# Side-chain swaps in a minibinder against a Bacteroides DUF4304 protein

The target is a DUF4304 domain-containing protein from Bacteroides.

Target sequence: MKEQMKRIMTILSERLDKYGFKKKGYNYFVRMADEKTIQNIGFSIATHGEKHAFYLSPSPGIVYKDVSELEIQLRNLGVSKYPDYVGAMLCSPIGYLMPARDYIEWKFMLSEDNIAEEVNAMADAIIEYGIPYMEKLVDRDEVVYGMEIGKYGGAREFVLPILHYLRGNSQRALECINEFIKKFSATSHLEDYEADVLKRLLGENDRLYEINNNGLKSYLDFADNFKQMMNCHDR

Starting binder sequence: GPFFFIIILPPDEPLDEEELAEVAAQNAAWGADEMGGVSPELEERMEAALLRALKDKEKRAGLQSPRQILEFLKRVARGEVPQ

Predicted structure:
Amino acid sequence: MKEQMKRIMTILSERLDKYGFKKKGYNYFVRMADEKTIQNIGFSIATHGEKHAFYLSPSPGIVYKDVSELEIQLRNLGVSKYPDYVGAMLCSPIGYLMPARDYIEWKFMLSEDNIAEEVNAMADAIIEYGIPYMEKLVDRDEVVYGMEIGKYGGAREFVLPILHYLRGNSQRALECINEFIKKFSATSHLEDYEADVLKRLLGENDRLYEINNNGLKSYLDFADNFKQMMNCHDR
Amino acid sequence: GPFFFIIILPPDEPLDEEELAEVAAQNAAWGADEMGGVSPELEERMEAALLRALKDKEKRAGLQSPRQILEFLKRVARGEVPQ
């Protein structure tokens, strides 16, 4: 896989370089839209249980460095151990940007010599559908609006309040947080891993499964940290 | 958090230590996000456990789908994977 991945990334680099994208790490292409804004293309890699093939799916996306810094701080994620281009604040698998509106993968054999047609087809999709999408995501008003109306998913429960705060709309940021708290409180239940931990500690089918939701607890910690940050600045 | 992209390696892919560490880190971050967020300490344990498993041909053969990787990481979170 490593040798084929290198060959694929070399061909993609030749196609994407004229758009300003540079290969970074094992599975990324990166372009700086501005000092705070990273456009990235990350590749999910799967085998689907096949021994002699793998599948690539590009996901164009965006990172706002100021949003990422606040999210790390407010969620107590510690010092980031990842380069700033790893991951995305918001992204889409390429196939959902294409007319098919479906998950699309490109298949590569581990030892096949003739890959150029398949790689160029993937590059064509990135150029035609991915680049316009990433250009749209540079517009913060578009991203905020899209997150508000549910057009953009991502980690909107963390990102949307931060975006409103950074735009000077602290009241809307708090409203978003309270709306998410209400939503998560109304639908809270044990996650699979929390249920498994409690089952091990307390025995099987314990009704205590209904009491603990680490997702809600983690969000309430974020909300408290957010409010503390605002109180320090508003004084 | 950022969306992390999963990397599924063939069972016998000859990657060096640095490349395996990058794959382990990305997949641990992906799994942490799929679990609704985990502590930094738990994510580090998940990453280390994945790195060890990816170096072992038999264990890597059991990590060939997103579901298998997520179930492995859930076992790590439950304390069921030796350090």
């Amino acid at each position: 896989m490593k040798e084929q991945m290198k060959r694929i990334m070399t061909i993609l680099s030749e196609r994407l370089d004229k758009y300003g994208f540079k290969k970074k790490g094992y599975n990324y292409f990166v372009r700086m839209a501005d000092e705070k804004t990273i456009q990235n293309i990350g590749f999910s890699i799967a085998t689907h249980g096949e021994k002699h093939a793998f599948y690539l799916s590009p996901s164009p996306g965006i990172v706002y460095k100021d949003v990422s810094e606040l999210e790390i701080q407010l969620r107590n994620l510690g010092v980031s151990k990842y380069p700033d281009y790893v991951g995305a604040m918001l992204c889409s698998p390429i196939g959902y940007l294409m007319p098919a509106r479906d998950y699309i993968e490109w298949k590569f054999m581990l030892s096949e010599d003739n890959i150029a047609e398949e790689v160029n087809a993937m590059a064509d999709a990135i150029i035609e559908y991915g680049i316009p999408y990433m250009e749209k995501l540079v517009d913060r008003d578009e991203v905020v609006y899209g997150m508000e109306i549910g057009k953009y998913g991502g980690a909107r429960e963390f990102v949307l309040p931060i975006l409103h705060y950074l735009r000077g709309n602290s009241q809307r940021a708090l409203e978003c947080i309270n709306e998410f708290i209400k939503k998560f409180s109304a639908t809270s239940h044990l996650e699979d891993y929390e249920a498994d931990v409690l089952k091990r500690l307390l025995g099987e089918n314990d009704r205590l499964y209904e009491i603990n939701n680490n997702g809600l607890k983690s969000y309430l910690d974020f909300a408290d940290n957010f409010k503390q940050m605002m109180n320090c600045h508003d004084r | 958090g950022p969306f992390f992209f999963i990397i599924i390696l063939p069972p016998d892919e000859p990657l060096d230590e640095e490349e395996l560490a990058e794959v382990a880190a990305q997949n641990a971050a992906w799994g942490a996000d799929e679990m609704g967020g985990v502590s930094p300490e738990l994510e580090e344990r998940m990453e280390a456990a994945l790195l060890r498993a990816l170096k072992d041909k038999e264990k890597r053969a059991g990590l060939q789908s997103p579901r298998q990787i997520l179930e492995f990481l859930k076992r790590v979170a439950r304390g069921e994977v030796p350090q």

All structures and binding effects described here are computed, and only experiments could confirm them.

## 1. Leu15Ile and Glu43Asp

The swaps alter binder Leu15, in a loop, and Glu43, in helix 2. The starting design has no reliable placement on the target, so neither residue has assignable contacts. Predicted engagement of the target by this variant wanes. Its placement is also uncertain, leaving the loss unexplained, and the starting design is kept.

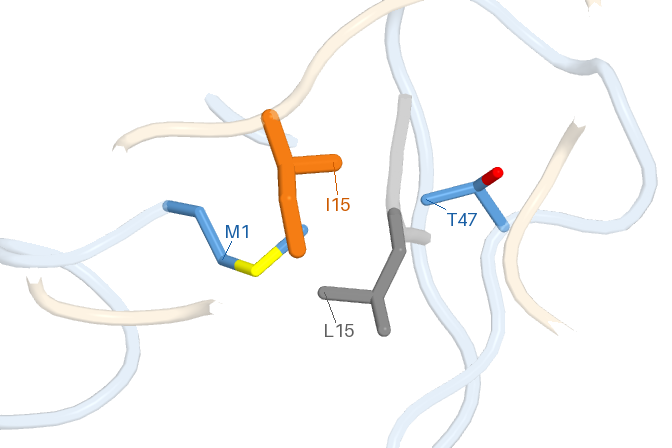
Leu15Ile near target Met1 and Thr47, with the old binder overlaid on the new pose (old side chain gray, new orange, target residues blue). In every panel, a dashed line is a polar contact in that particular model; the text counts only contacts that most of the models share.

## 2. Phe4Leu and Ile7Asn

Binder loop residue Phe4 loses its ring and strand residue Ile7 becomes polar; neither has known partners. The computed outcome for engagement is a loss, and both swaps are dropped. Reduced hydrophobic surface may contribute, but there is no dependable complex to check this against.

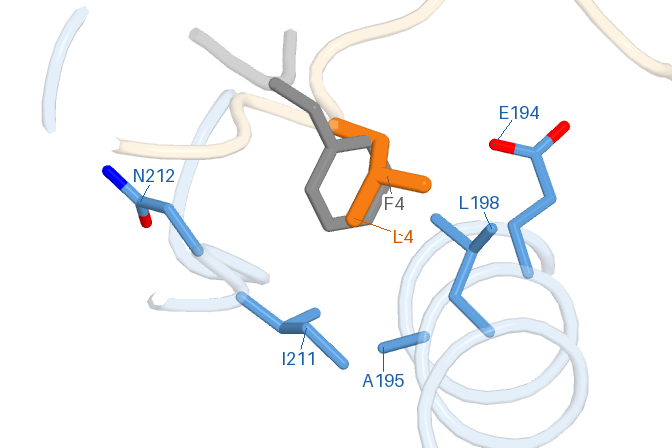
Phe4Leu near target Glu194, Ala195, Leu198, Ile211 and Asn212, with the old binder overlaid on the new pose.

## 3. Ile7His and Ala29Gly

Histidine enters the binder's strand and glycine enters helix 1, at positions with undefined contacts. Here is what the pair does to this binder: it lowers predicted affinity. The binding mode stays unresolved and the variant is set aside. Glycine often destabilizes helices, though either swap could be responsible.

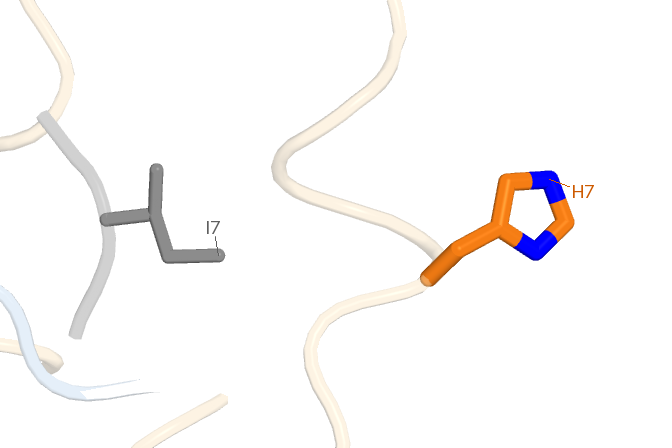
Ile7His, with the old binder overlaid on the new pose and no target residue near enough to draw.

## 4. Pro40Ala

Binder Pro40 lies in helix 2, with no established target partner. Introducing Pro40Ala lowers the binder's modelled affinity. No trustworthy contacts emerge to explain why, and the starting sequence remains the best design so far.

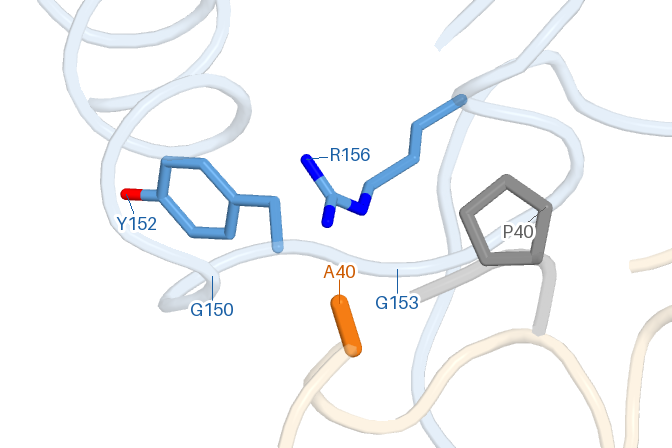
Pro40Ala near target Gly150, Tyr152, Gly153 and Arg156, with the old binder overlaid on the new pose.

## 5. Pro2Arg

Pro2, in the binder's N-terminal loop, likewise has no defined contacts. Predicted engagement by the Pro2Arg variant intensifies greatly.

The binder now takes a defined position, with Arg2 hydrogen bonding to the backbone of target loop residues Asp84 and Val86. Arginine offers reach and hydrogen-bond donors that proline lacks, which probably lets it anchor on exposed carbonyls. The swap is carried forward.

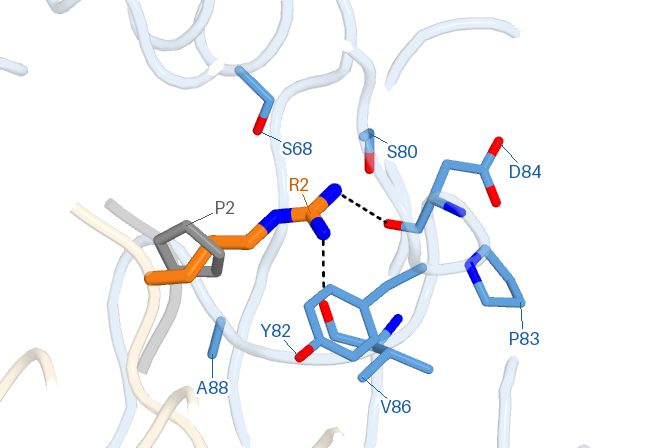
Pro2Arg among target Ser68, Ser80, Tyr82, Pro83, Asp84, Val86 and Ala88.

## 6. Leu15Asp and Gln26Leu

Binder Leu15 rests against target Lys2, while Gln26, in binder helix 1, hydrogen bonds to target Asn27 and touches Val86. The predicted outcome for engagement is a large loss. The variant cannot be placed reliably and is discarded. A leucine side chain cannot keep the bond to Asn27, and aspartate replaces a nonpolar contact with a charge; either may matter.

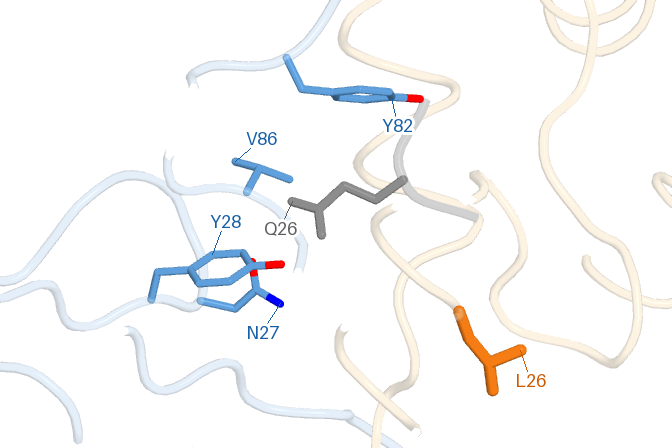
Gln26Leu, overlaid on the earlier pose, beside target Asn27, Tyr28, Tyr82 and Val86.

## 7. Phe4Tyr and Glu43Leu

Binder Phe4 lies against target Tyr82 and Val86, whereas binder Glu43 only grazes Tyr82. Here is what these swaps do: they raise predicted affinity.

Tyr4 contacts target Val86 and Gly87, and Leu43 settles against target Gly78 and Val79. Binder Arg2 gains packing with target Val63 and Ala88, as does binder Ile8 with target Ile45, while binder Pro10 and Ala25 lose contacts. Leucine plausibly suits this nonpolar stretch of loop better than glutamate, although its effect cannot be separated from that of Tyr4. Both swaps are retained.

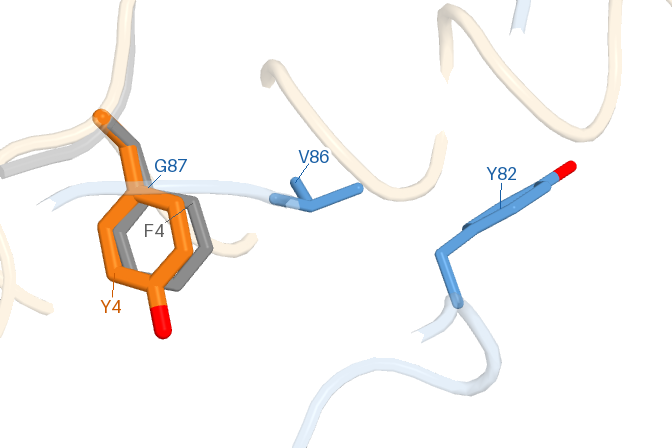
Phe4Tyr beside target Tyr82, Val86 and Gly87.

## 8. Glu13Ile and Ala77Tyr

Binder loop residue Glu13 lies against target Met1 and Lys2 and hydrogen bonds to their backbone. The backbone of Ala77, in binder helix 4, bonds to target Arg207. Introducing both swaps sharply lowers expected affinity. No clear binding mode survives, and the pair is rejected. Losing the glutamate's hydrogen bonds is one possible cause, and the bulk of tyrosine another.

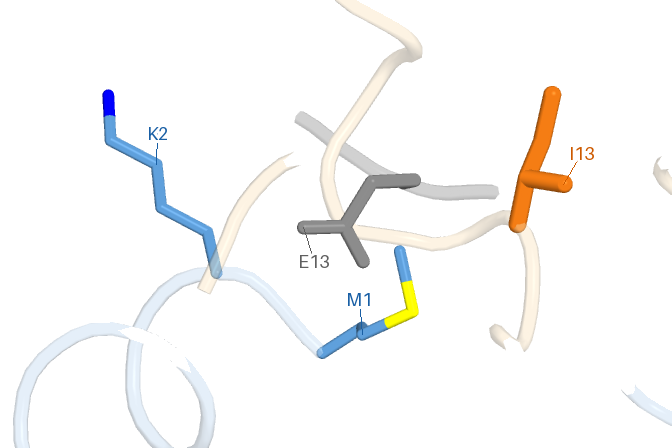
Glu13Ile, overlaid on the earlier pose, beside target Met1 and Lys2.

## 9. Phe5Pro and Ile7Thr

Binder loop residue Phe5 touches target Tyr28, Gly42, Ser44, Ser59 and Cys91, and binder Ile7 touches target Tyr26, Asn27 and Ile45. Modelled engagement by this variant persists essentially unchanged.

Pro5 keeps only Tyr28 and Gly42, and Thr7 only Ile45. Binder Gly1 and Arg2 also lose interactions, but Phe3 and Tyr4 gain packing, and the binder's Ile6 backbone bonds to target Ser44. These gains and losses may cancel. The variant is not adopted.

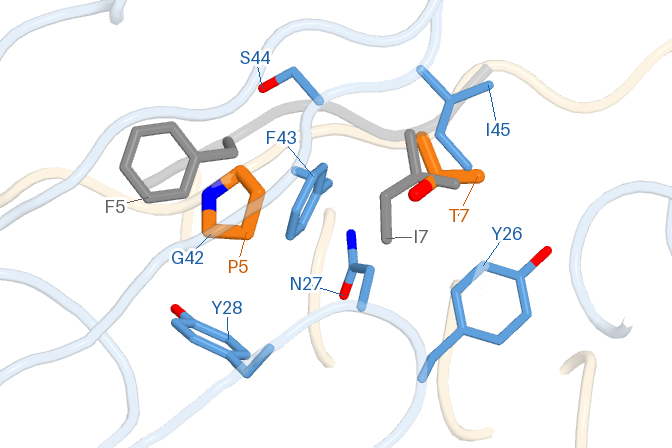
Phe5Pro and Ile7Thr beside target Tyr26 to Tyr28 and Gly42 to Ile45.

## 10. Ile7Lys and Ala77Ile

Binder Ile7 sits against target Tyr26, Asn27 and Ile45, and binder Ala77 bonds through its backbone to target Arg207. The computed outcome for engagement is a severe loss. Placement becomes uncertain, and neither swap is kept. A charge may fit poorly beside Tyr26 and Ile45, though a branched residue in helix 4 could also be costly.

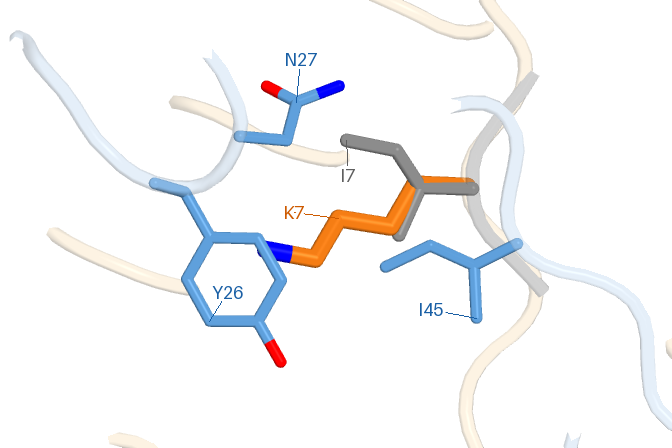
Ile7Lys, overlaid on the earlier pose, beside target Tyr26, Asn27 and Ile45.

## 11. Gln26Thr

This step changes only binder Gln26, which hydrogen bonds to target Asn27 and contacts Val86. Here is what Gln26Thr does: it greatly lowers predicted affinity.

Thr26 makes no lasting target contact, and binder Arg2 and Phe3 lose some packing. A new salt bridge from binder Glu47 to target Lys81 does not compensate. Threonine is probably too short to reach Asn27. Together with the leucine variant in step 6, this suggests a need for both length and a polar tip. Gln26 stays.

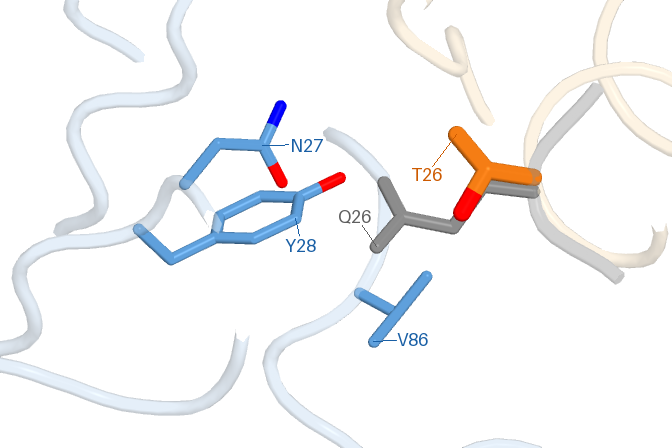
Gln26Thr with target Asn27, Tyr28 and Val86.

## 12. Gly1Pro and Ile8Pro

The backbone of binder Gly1 bonds to target Glu71. Binder strand residue Ile8 pairs backbone to backbone with target Ile45 and lies along Ile45, Ala46 and Thr47. Introducing the two prolines steeply lowers modelled affinity. The variant lacks a credible placement and is dropped. Pro8 has no amide hydrogen and likely disrupts strand pairing, although Pro1 may contribute.

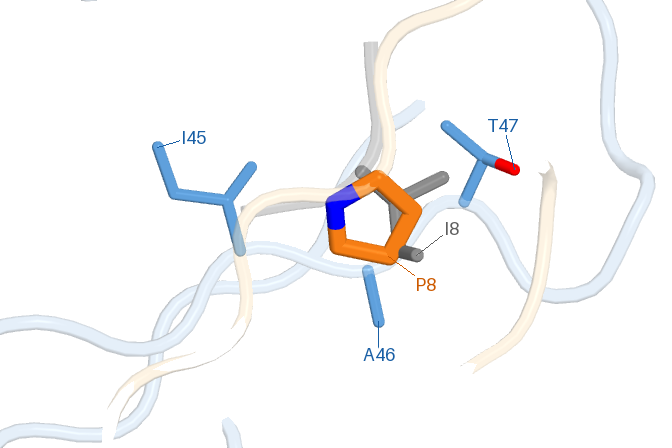
Ile8Pro with target Ile45, Ala46 and Thr47.

## 13. Ile7Phe and Ile8Tyr

Both swaps put aromatic rings on the binder's strand, where the isoleucines together cover target Tyr26, Asn27 and Ile45 to Thr47. Predicted engagement by this variant wanes drastically. The complex is no longer well defined, and the isoleucines stay. The rings may crowd the paired strands, but the cost cannot be assigned to either one.

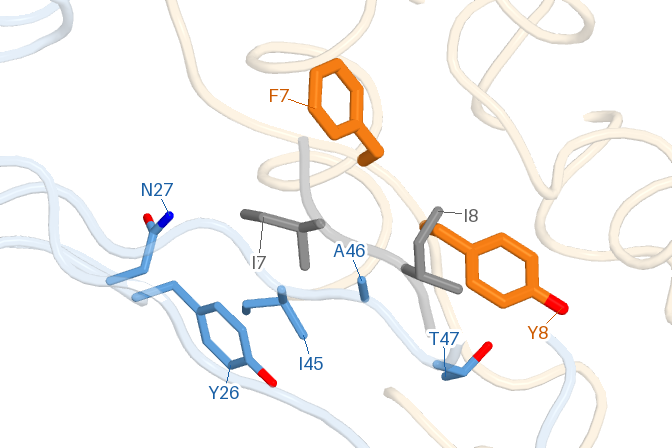
Ile7Phe and Ile8Tyr with target Tyr26, Asn27, Ile45, Ala46 and Thr47.

## 14. Leu9Gly and Glu13Gly

Binder loop residue Leu9 just brushes target Met1, while binder Glu13 holds target Met1 and Lys2 through packing and hydrogen bonds. The expected outcome for engagement is a large loss. The variant finds no convincing position and is discarded. Two glycines may loosen the loop as well as remove its hold on the target's N-terminus.

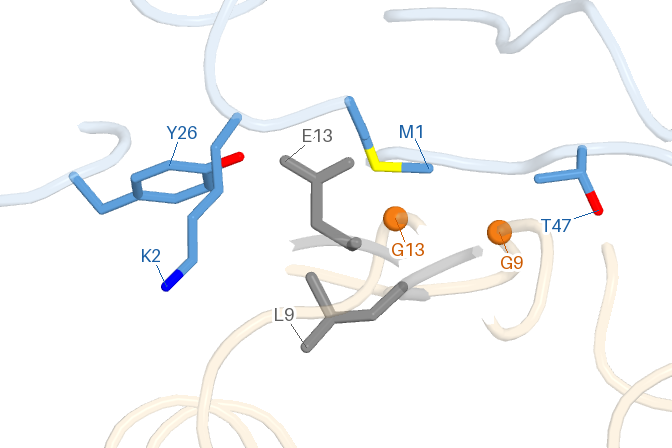
Leu9Gly and Glu13Gly with target Met1, Lys2, Tyr26 and Thr47.

## 15. Phe5Pro and Leu15Phe

Binder Phe5 spans target Tyr28, Gly42, Ser44, Ser59 and Cys91, and binder Leu15 touches target Lys2 and Tyr26. Introducing these swaps greatly raises predicted affinity.

Pro5 sits against target Tyr28, Gly42, Phe43 and Ser44, and Phe15 against target Met1. The binder's Ile6 backbone bonds to target Ser44, and binder Glu13 and Val23 gain contact with target Leu110 and Tyr26, respectively. Binder Arg2 and Ile8 give up some packing.

The Ser44 bond appears in both Pro5 variants, so proline may help position the adjoining strand. The contrast with step 9 could reflect adding Phe15, keeping Ile7, or both. The two swaps are retained.

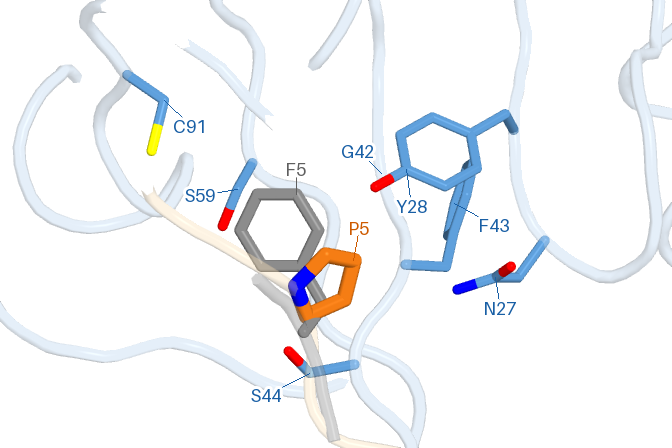
Phe5Pro among target Asn27, Tyr28, Gly42, Phe43, Ser44, Ser59 and Cys91.

## What the target wants from a binder

The best design overall carries Pro2Arg, Phe4Tyr, Phe5Pro, Leu15Phe and Glu43Leu, and is predicted to bind far better than the start.

Final binder sequence: GRFYPIIILPPDEPFDEEELAEVAAQNAAWGADEMGGVSPELLERMEAALLRALKDKEKRAGLQSPRQILEFLKRVARGEVPQ

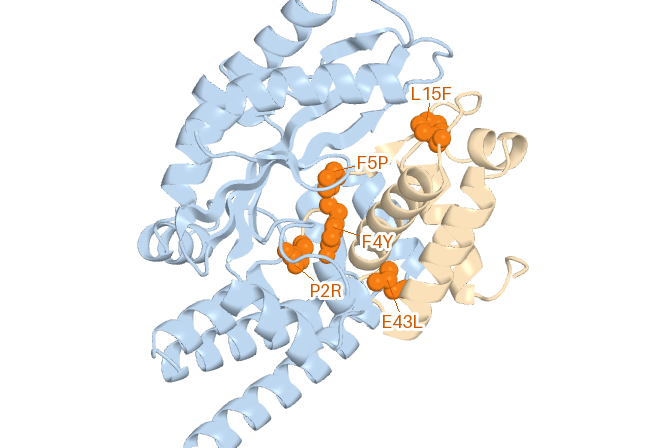
The final complex, with the target pale blue, the binder pale orange and side chains that differ from the start as orange spheres.

The predictions most clearly favor long, hydrogen-bonding side chains at two binder positions, each tested alone: Arg2 for the backbone of target Asp84 and Val86, and Gln26 for target Asn27. They also favor a binder strand whose Ile6 and Ile8 backbones pair with target Ile45. Beta-branched residues appear to suit it, since only the threonine variant avoids a loss when Ile7 is replaced.

Paired swaps support binder Tyr4 against target Val86 and Gly87, compact Pro5 against the target's strands, aromatic Phe15 against target Met1, and nonpolar Leu43 against target Gly78, Val79 and Tyr82. The final model also uses binder Phe3, against target Met89 to Cys91, and salt bridges from binder Asp16 and Glu47 to target Lys2 and Lys81, though no swap tests these.

The predictions disfavor shortening binder Gln26 to threonine. Less certainly, because those swaps come in pairs, they disfavor charge, aromatic bulk or proline in the binder's strand, and stripping Glu13 of its hydrogen-bonding side chain.